# Side-chain replacements in a nanobody against an archaeal gamma carbonic anhydrase family protein

The target was a gamma carbonic anhydrase family protein from Archaea: MPVYSFRGKTPQLDPSVFVAPNATIIGNVKVARDASIWFGAVIRGDLELIEIGERTNIQDNVTIHADPGNPCRIGDDVVVGHNSVLHGCTIGSNTVIGMGSVILNGALMGSGSIVGAGSVITEGIEFPPNSLIVGVPAQLKKTFPPETVEAVKAGVETYKKLAQEYLKLLSGKQL

The starting nanobody, numbered sequentially along its chain, was: EVQLVESGGGVVQPGGSLRLSCVASRIDSYYRAFAWYRQTPGNQRDWLATIFRSGTLLYADSVKGRFTVSRDNAKNTVYLQMNSLRPEDTALYYCRDAYGSYWGQGTLVTVSS

Predicted complex (target, then binder):
């Protein structure tokens, strides 16, 4: 199991969660039902709490860490794209974090938002719900009607189904 | 789970004012940020304003200068003060939390002579 205790804290994973064999999860980490942690992801809750909501997918090679006083709190139905770094930030539900994004301590992303690939979100910045956020440093480009996030829900469901296939594949059956 | 209840809607003359309230229950103090929207029949909900956890305010251009958001943390309540109301402000008004997916049921504002 790629799951490690640190300083008396053991990751709390719902039984439904898929964790890839080469992912690493350490310490004060909570992962809710139907979430998935993909290949090469590192989630290190050694200094502060990391929470991951229901049905959220943490894609390949994502790094999640947090400093004291800045818990990393990721909502439900979030897509965290490949190679992103989430560091002590809050991500509202139904948000897409584009691959290769960097999100720093204290940043607050409103629900239903889309962060463009490769964006850098600086410390303590706040974005409202349903925001398109792009750039280095990232800026609010526009807001959406709340109804436009249905594609995020479809992508989340795709990853949930895929994670269930990987759970079955890896439950001790070699093919 | 978070629950949101709007109130204060009603019928008002053009040029009039109304104050809407949104009471939030079971919200974690860490996440006290809210937004106001409005909706006319057959249309998507339009964003009006956001109050961030820091207390910073952001307004849509269409209401800037006429609408003001405020918050009373002791009462878990957010307000929308609407001044200089116009017939086109007639809509169902919603509040929501900023980080989850929780919405109130809405309160109706009708601006007519």
């Amino acid at each position: 199991m790629p799951v490690y205790s640190f300083r008396g804290k053991t990751p709390q994973l719902d039984p439904s969660v898929f964790v890839a064999p080469n992912a690493t999860i350490i310490g004060n980490v909570k992962v809710a039902r139907d979430a998935s942690i993909w290949f090469g992801a590192v989630i290190r809750g050694d200094l502060e709490l990391i929470e991951i909501g229901e049905r959220t997918n943490i894609q390949d090679n994502v790094t999640i860490h947090a400093d004291p006083g800045n818990p990393c709190r990721i909502g439900d139905d979030v897509v965290v794209g490949h190679n992103s770094v989430l560091h002590g930030c809050t991500i509202g539900s139904n948000t897409v974090i584009g691959m290769g994004s960097v999100i720093l301590n204290g940043a607050l992303m409103g629900s239903g938002s889309i962060v463009g690939a490769g964006s850098v979100i600086t410390e303590g910045i706040e974005f409202p719900p349903n925001s398109l956020i792009v750039g280095v440093p990232a800026q609010l480009k526009k807001t959406f009607p709340p109804e436009t996030v249905e594609a995020v829900k479809a992508g989340v469901e795709t990853y949930k189904k895929l994670a269930q296939e990987y759970l079955k594949l890896l439950s001790g059956k070699q093919l | 789970e978070v629950q949101l209840v709007e109130s204060g809607g009603g019928v008002v003359q053009p040029g009039g004012s109304l104050r809407l309230s949104c009471v939030a229950s079971r919200i974690d103090s860490y996440y006290r940020a809210f937004a106001w929207y409005r909706q006319t029949p057959g249309n998507q909900r339009d964003w009006l304003a956001t109050i961030f956890r820091s207390g910073t305010l952001l307004y849509a251009d269409s209401v800037k200068g006429r609408f003001t958001v405020s918050r009373d943390n002791a009462k878990n309540t957010v307000y929308l003060q609407m001044n200089s109301l116009r017939p086109e402000d007639t809509a169902l008004y919603y509040c929501r939390d900023a980080y989850g997916s929780y919405w109130g049921q809405g309160t109706l504002v009708t601006v007519s002579s």

All structures and binding outcomes described here were computational predictions, and none was measured.

1. The replacement S101N in CDR3 increased predicted affinity. Serine had only grazed target S93 and N94, whereas asparagine formed a hydrogen bond to N94. Its longer reach and amide group probably suited this polar loop well enough to offset a lost hydrogen bond from the backbone of binder G100 to target S111. This became the working design.

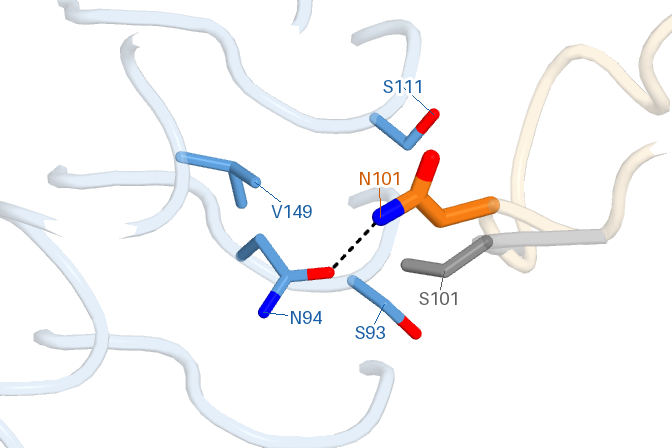
S101N, with the old side chain in gray, the new one in orange, and target S93, N94, S111 and V149 in blue. Only one of the repeated predictions is pictured each time, with dashes for its possible hydrogen bonds; a bond that most other predictions lack is treated as absent in the text.

2. With R32I/T56N, in CDR1 and CDR2, predicted affinity increased again. Binder R32 had made no steady contact, but isoleucine settled against target T90 and L108, which offered a nonpolar surface. At binder position 56, asparagine turned a glancing contact with target E126 into a hydrogen bond. Either change could have helped, and both were carried forward.

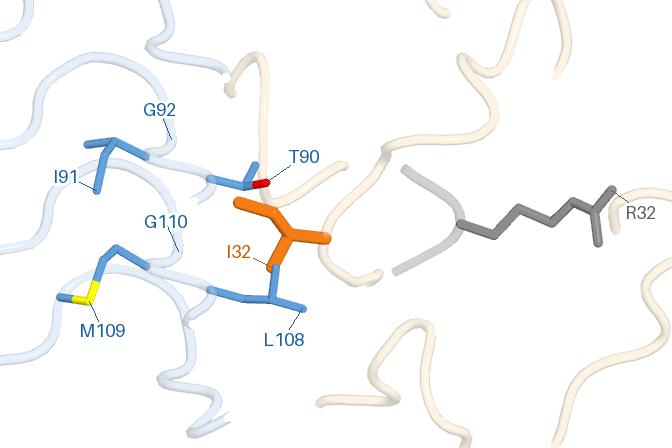
R32I beside target T90, L108 and G110, with the old binder superimposed on the new pose.

3. Lengthening the CDR3 amide with N101Q decreased predicted affinity. Glutamine kept the hydrogen bond to target N94 but leaned on that residue instead of S111. Nearby, binder Y99 traded its contact with target I91 for L108 and M109. The extra methylene may have shifted how the loop sat in this design. N101 was retained.

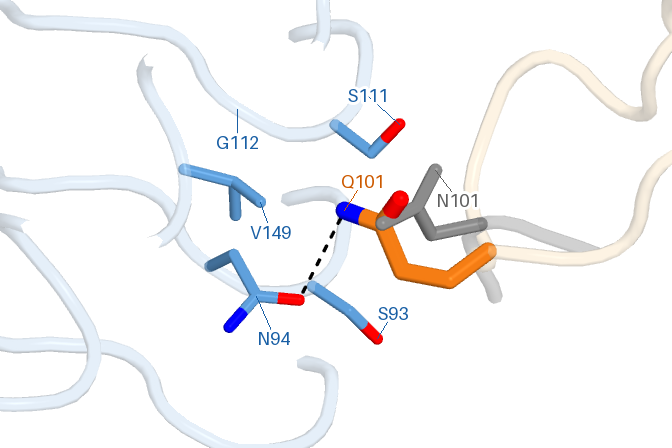
N101Q among target S93, N94, S111 and V149.

4. The combination Y31R/A33G/R96M/G100S produced an increase in predicted affinity. In CDR1, R31 formed a salt bridge with target E51 and lay against the like-charged R73, where tyrosine had held no steady contact. In CDR3, M96 gave up arginine's hydrogen bonds to target S111 and N130 but stayed against P129, a natural partner for a nonpolar chain, while binder Y37 gained a hydrogen bond to N130. Binder position 33 remained out of contact, and position 100 still only brushed target S93. No single replacement could be credited, and all four entered the working design.

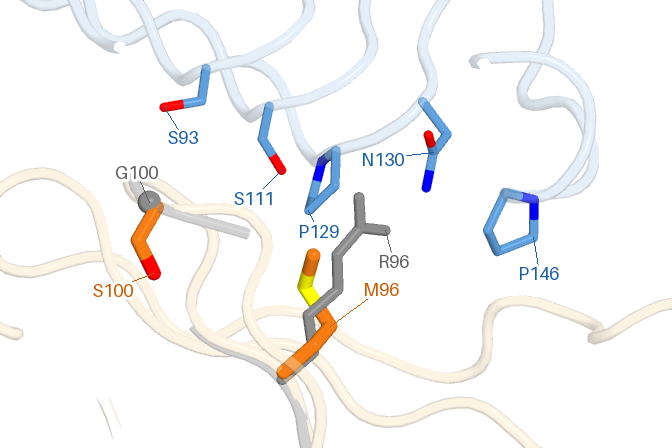
R96M and G100S with target S93, S111, P129 and N130.

5. R31S in CDR1 left predicted affinity essentially unchanged. Serine lost the salt bridge to target E51 but also removed a positive charge from beside target R73, and binder Y30 regained contact with P71 and R73. These effects may have cancelled out. The working design kept R31.

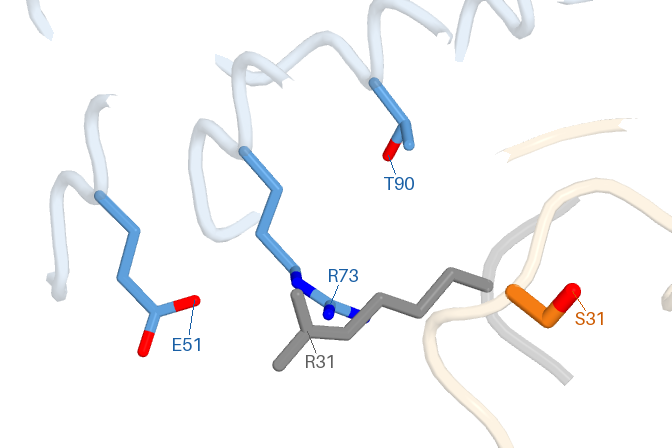
R31S near target E51, R73 and T90.

6. Predicted affinity decreased sharply with T50I/L58S/D97I/A98D. In CDR2, I50 still rested on target P128, but the short S58 no longer reached it. In CDR3, I97 made no steady contact, while D98 preserved alanine's backbone hydrogen bonds to target S111 and its contact with P129. Placing a carboxylate against that proline may have been costly, since charged groups prefer water. Binder R31 also lost its salt bridge, and I32 left target T90 and L108, so the cause was unresolved. The design was set aside.

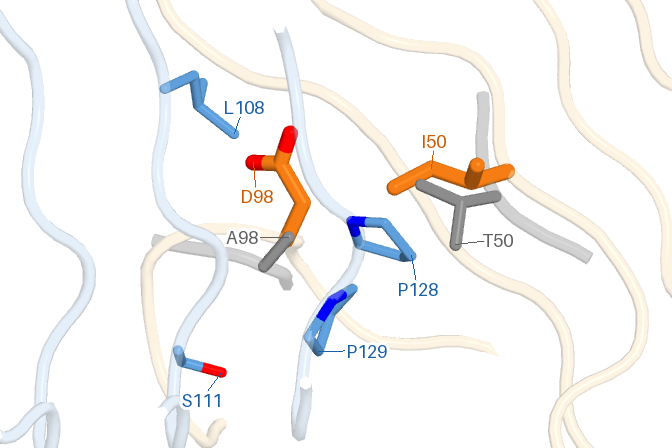
A98D and T50I with target L108, S111, P128 and P129.

7. The pair N56R/N101D made no appreciable difference to predicted affinity. In CDR2, R56 formed a salt bridge with target E126 and a hydrogen bond to its backbone. In CDR3, aspartate, similar in shape to asparagine, preserved the hydrogen bonds to target N94 and S111. The new charge pair may only have repaid the cost of shedding water, or the replacements may have offset each other. Neither was adopted.

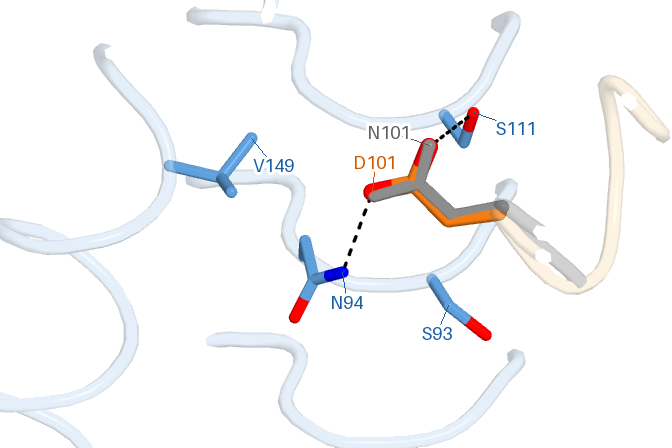
N101D next to target S93, N94, S111 and V149.

8. I32R/L58M/M96R/N101D, which restored two starting arginines, decreased predicted affinity. Binder R32 lost isoleucine's contacts with target T90, L108 and G110, and D101 left N94 and S111 for a salt bridge with target K153. Meanwhile, binder R96 recovered its hydrogen bonds to S111 and N130, and M58 reached target L140 as well as P128. The added polar contacts thus brought no net benefit. Lost packing at position 32 was a plausible cause, though not an isolated one, and the working design stood.

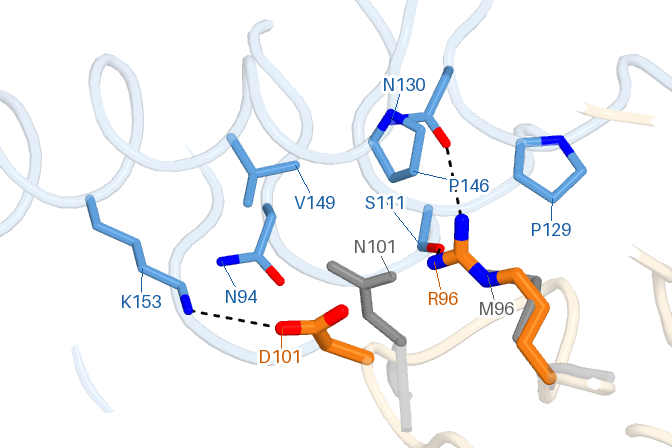
N101D and M96R with target N94, S111, P129, N130 and K153.

9. A decrease in predicted affinity followed T50V/Y99L. In CDR2, valine maintained threonine's contact with target P128. In CDR3, tyrosine had spread across target R73, G75, T90, I91 and G92 and hydrogen-bonded to the G75 backbone. Leucine, lacking both ring and hydroxyl, kept only the hydrogen bonds from its own backbone to target S93. That made Y99L the likelier cause, and neither replacement was kept.

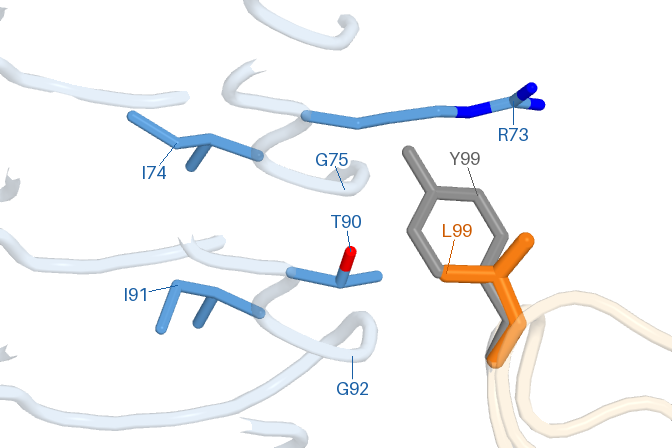
Y99L beside target R73, G75, T90, I91 and G92.

10. R31W/N56F/D97Y/Y99E caused a large decrease in predicted affinity. Binder E99 gained a salt bridge with target R73 but gave up tyrosine's broad packing. Binder W31 found no steady partner, F56 touched target E126 without asparagine's hydrogen bond, and Y97 hardly reached S111. Binder N101 also lost its hydrogen bond to target N94. The new salt bridge apparently could not make up for these combined losses, and the design was dropped.

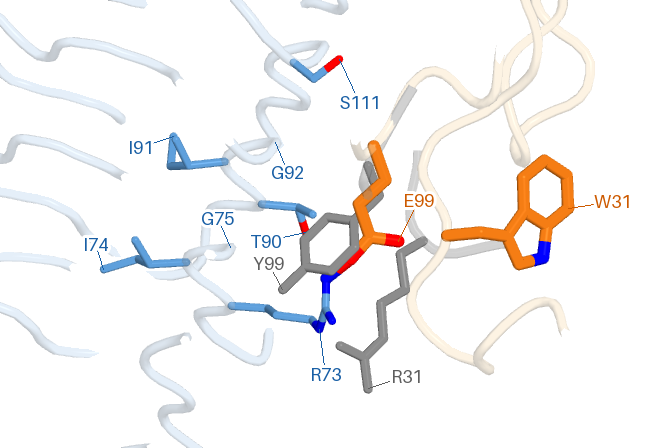
Y99E and R31W with target R73, G75, T90, I91 and S111.

11. Predicted affinity held about level with A35S/S100T. In CDR1, serine sat against target P129 as alanine had, and in CDR3, threonine skimmed target S93 as serine had. The added hydroxyl and methyl groups found no new partners, which probably explained the similar outcome. The working design stayed as it was.

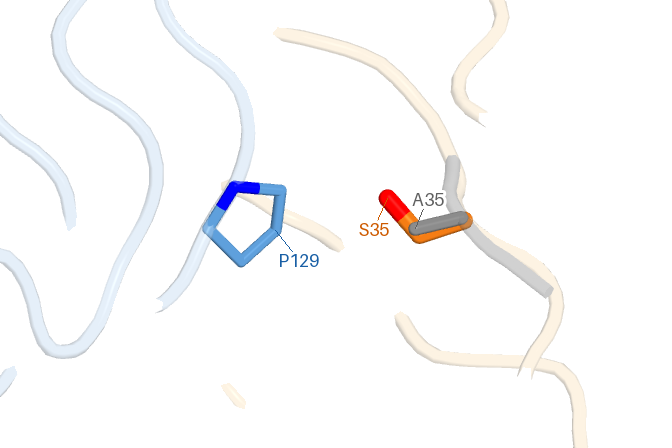
A35S beside target P129.

12. Under I32M/F52H/S54K/N101A, predicted affinity decreased steeply. Binder M32 kept isoleucine's contacts and added target M109. In CDR2, H52 gained hydrogen bonds to target E126 and the F127 backbone but lost phenylalanine's contact with P128. Despite its complementary charge, binder K54 scarcely met E126, to which serine had been hydrogen-bonded. Binder A101 could not reproduce asparagine's bonds to target N94 and S111. Several of these losses may have contributed, and nothing was carried forward.

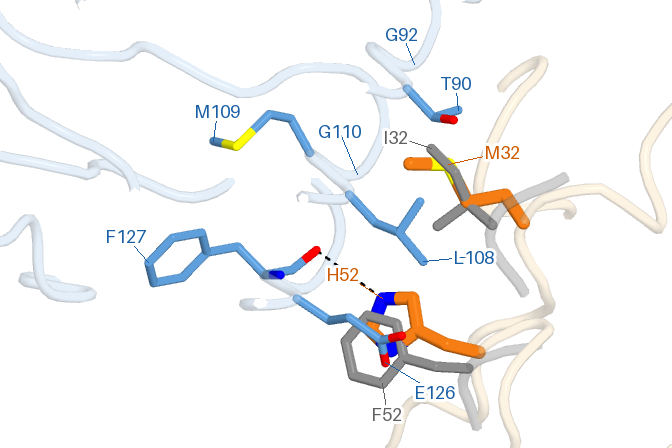
I32M and F52H with target T90, L108, M109, E126 and F127.

13. The CDR1 replacement R31N gave about the same predicted affinity as the working design. Asparagine lost the salt bridge to target E51 and only grazed R73. Together with R31S, this suggested that arginine brought little net benefit here, perhaps because attraction to E51 came with repulsion from R73. R31 remained in place.

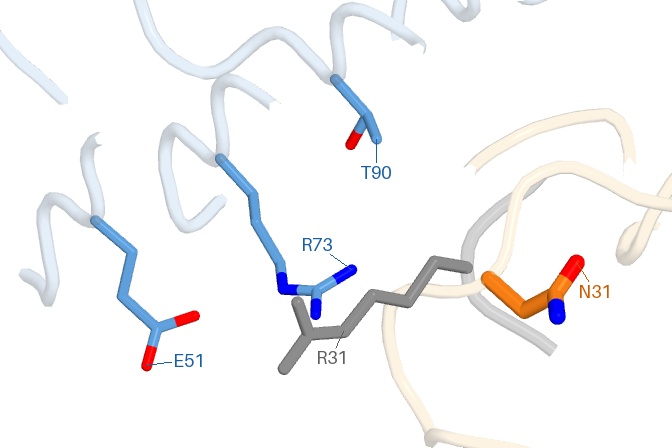
R31N near target E51, R73 and T90.

14. Combining I32Q/S54K decreased predicted affinity. In CDR1, polar glutamine made only faint contact with target T90 and L108, where isoleucine had packed. In CDR2, lysine lay against target E126 but formed neither serine's hydrogen bond nor a salt bridge. Binder Y99 also slipped off target R73. Either replacement could have been responsible, and both were discarded.

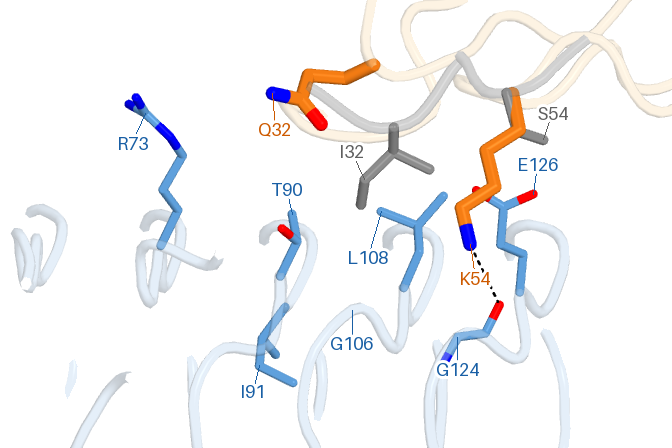
I32Q and S54K with target R73, T90, L108 and E126.

15. F52I/L58Q/Y99W/N101Q led to a large decrease in predicted affinity. In CDR2, I52 touched target L108 and E126 but lost the aromatic ring's contacts with F127 and P128, while Q58 stayed on P128. In CDR3, W99 retained much of tyrosine's footprint but lost target I91 and the hydrogen bond to G75. Binder Q101 turned from target N94 toward N130 and V149 while still bonding to S111, and binder R31 disengaged from E51 and R73. A poorer fit at the aromatic positions was one possible explanation. The working design was unchanged.

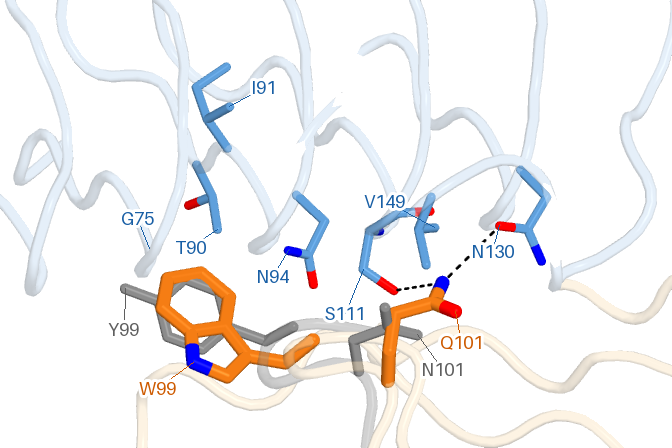
Y99W and N101Q with target G75, T90, I91, N94, S111 and N130.

The best design overall was design 4, carrying Y31R/R32I/A33G/T56N/R96M/G100S/S101N. Its predicted affinity was far higher than that of the starting nanobody, and its interface was modelled with confidence.

Final sequence: EVQLVESGGGVVQPGGSLRLSCVASRIDSYRIGFAWYRQTPGNQRDWLATIFRSGNLLYADSVKGRFTVSRDNAKNTVYLQMNSLRPEDTALYYCMDAYSNYWGQGTLVTVSS

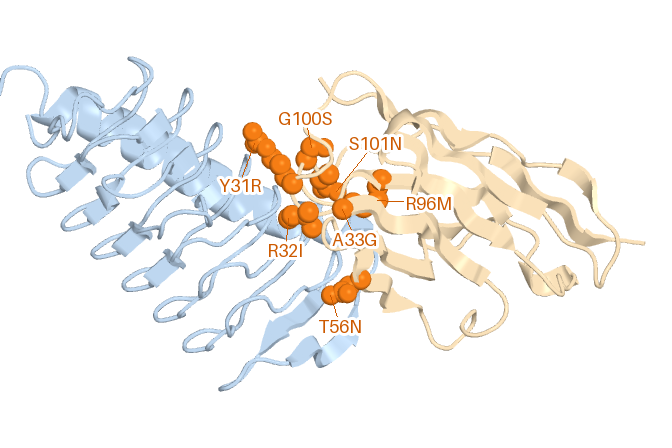
The whole final complex, with the target in pale blue, the binder in pale orange and the side chains that differ from the start as orange spheres.

On this loop-rich surface, the predictions favored close packing supported by short polar side chains. In CDR3, the backbones of binder A98 and Y99 bonded to target S111 and S93. The favored side chains were tyrosine at 99, spanning target G75 and T90 through G92, and asparagine at 101, facing N94 and S111. Asparagine had the clearest support, outperforming serine and glutamine in single replacements, although aspartate was tolerated in one pairing.

Evidence from combined replacements favored a nonpolar binder residue at 32 against target T90 and L108, phenylalanine at 52 over F127 and P128, and hydrogen-bond donors such as S54 and N56 toward E126. Binder T50, L58, A35 and M96 covered target P128 and P129, while framework Y37, Q44, R45 and W103 met the stretch from P145 to E147. Binder position 31 accepted arginine, serine or asparagine about equally.

The predictions disfavored designs with arginine or glutamine at binder position 32, lysine at 54, aspartate at 98, or any tested substitute for F52 or Y99, though these changes always came with others. An added salt bridge was no reliable sign of higher predicted affinity, particularly when packing was lost along with it.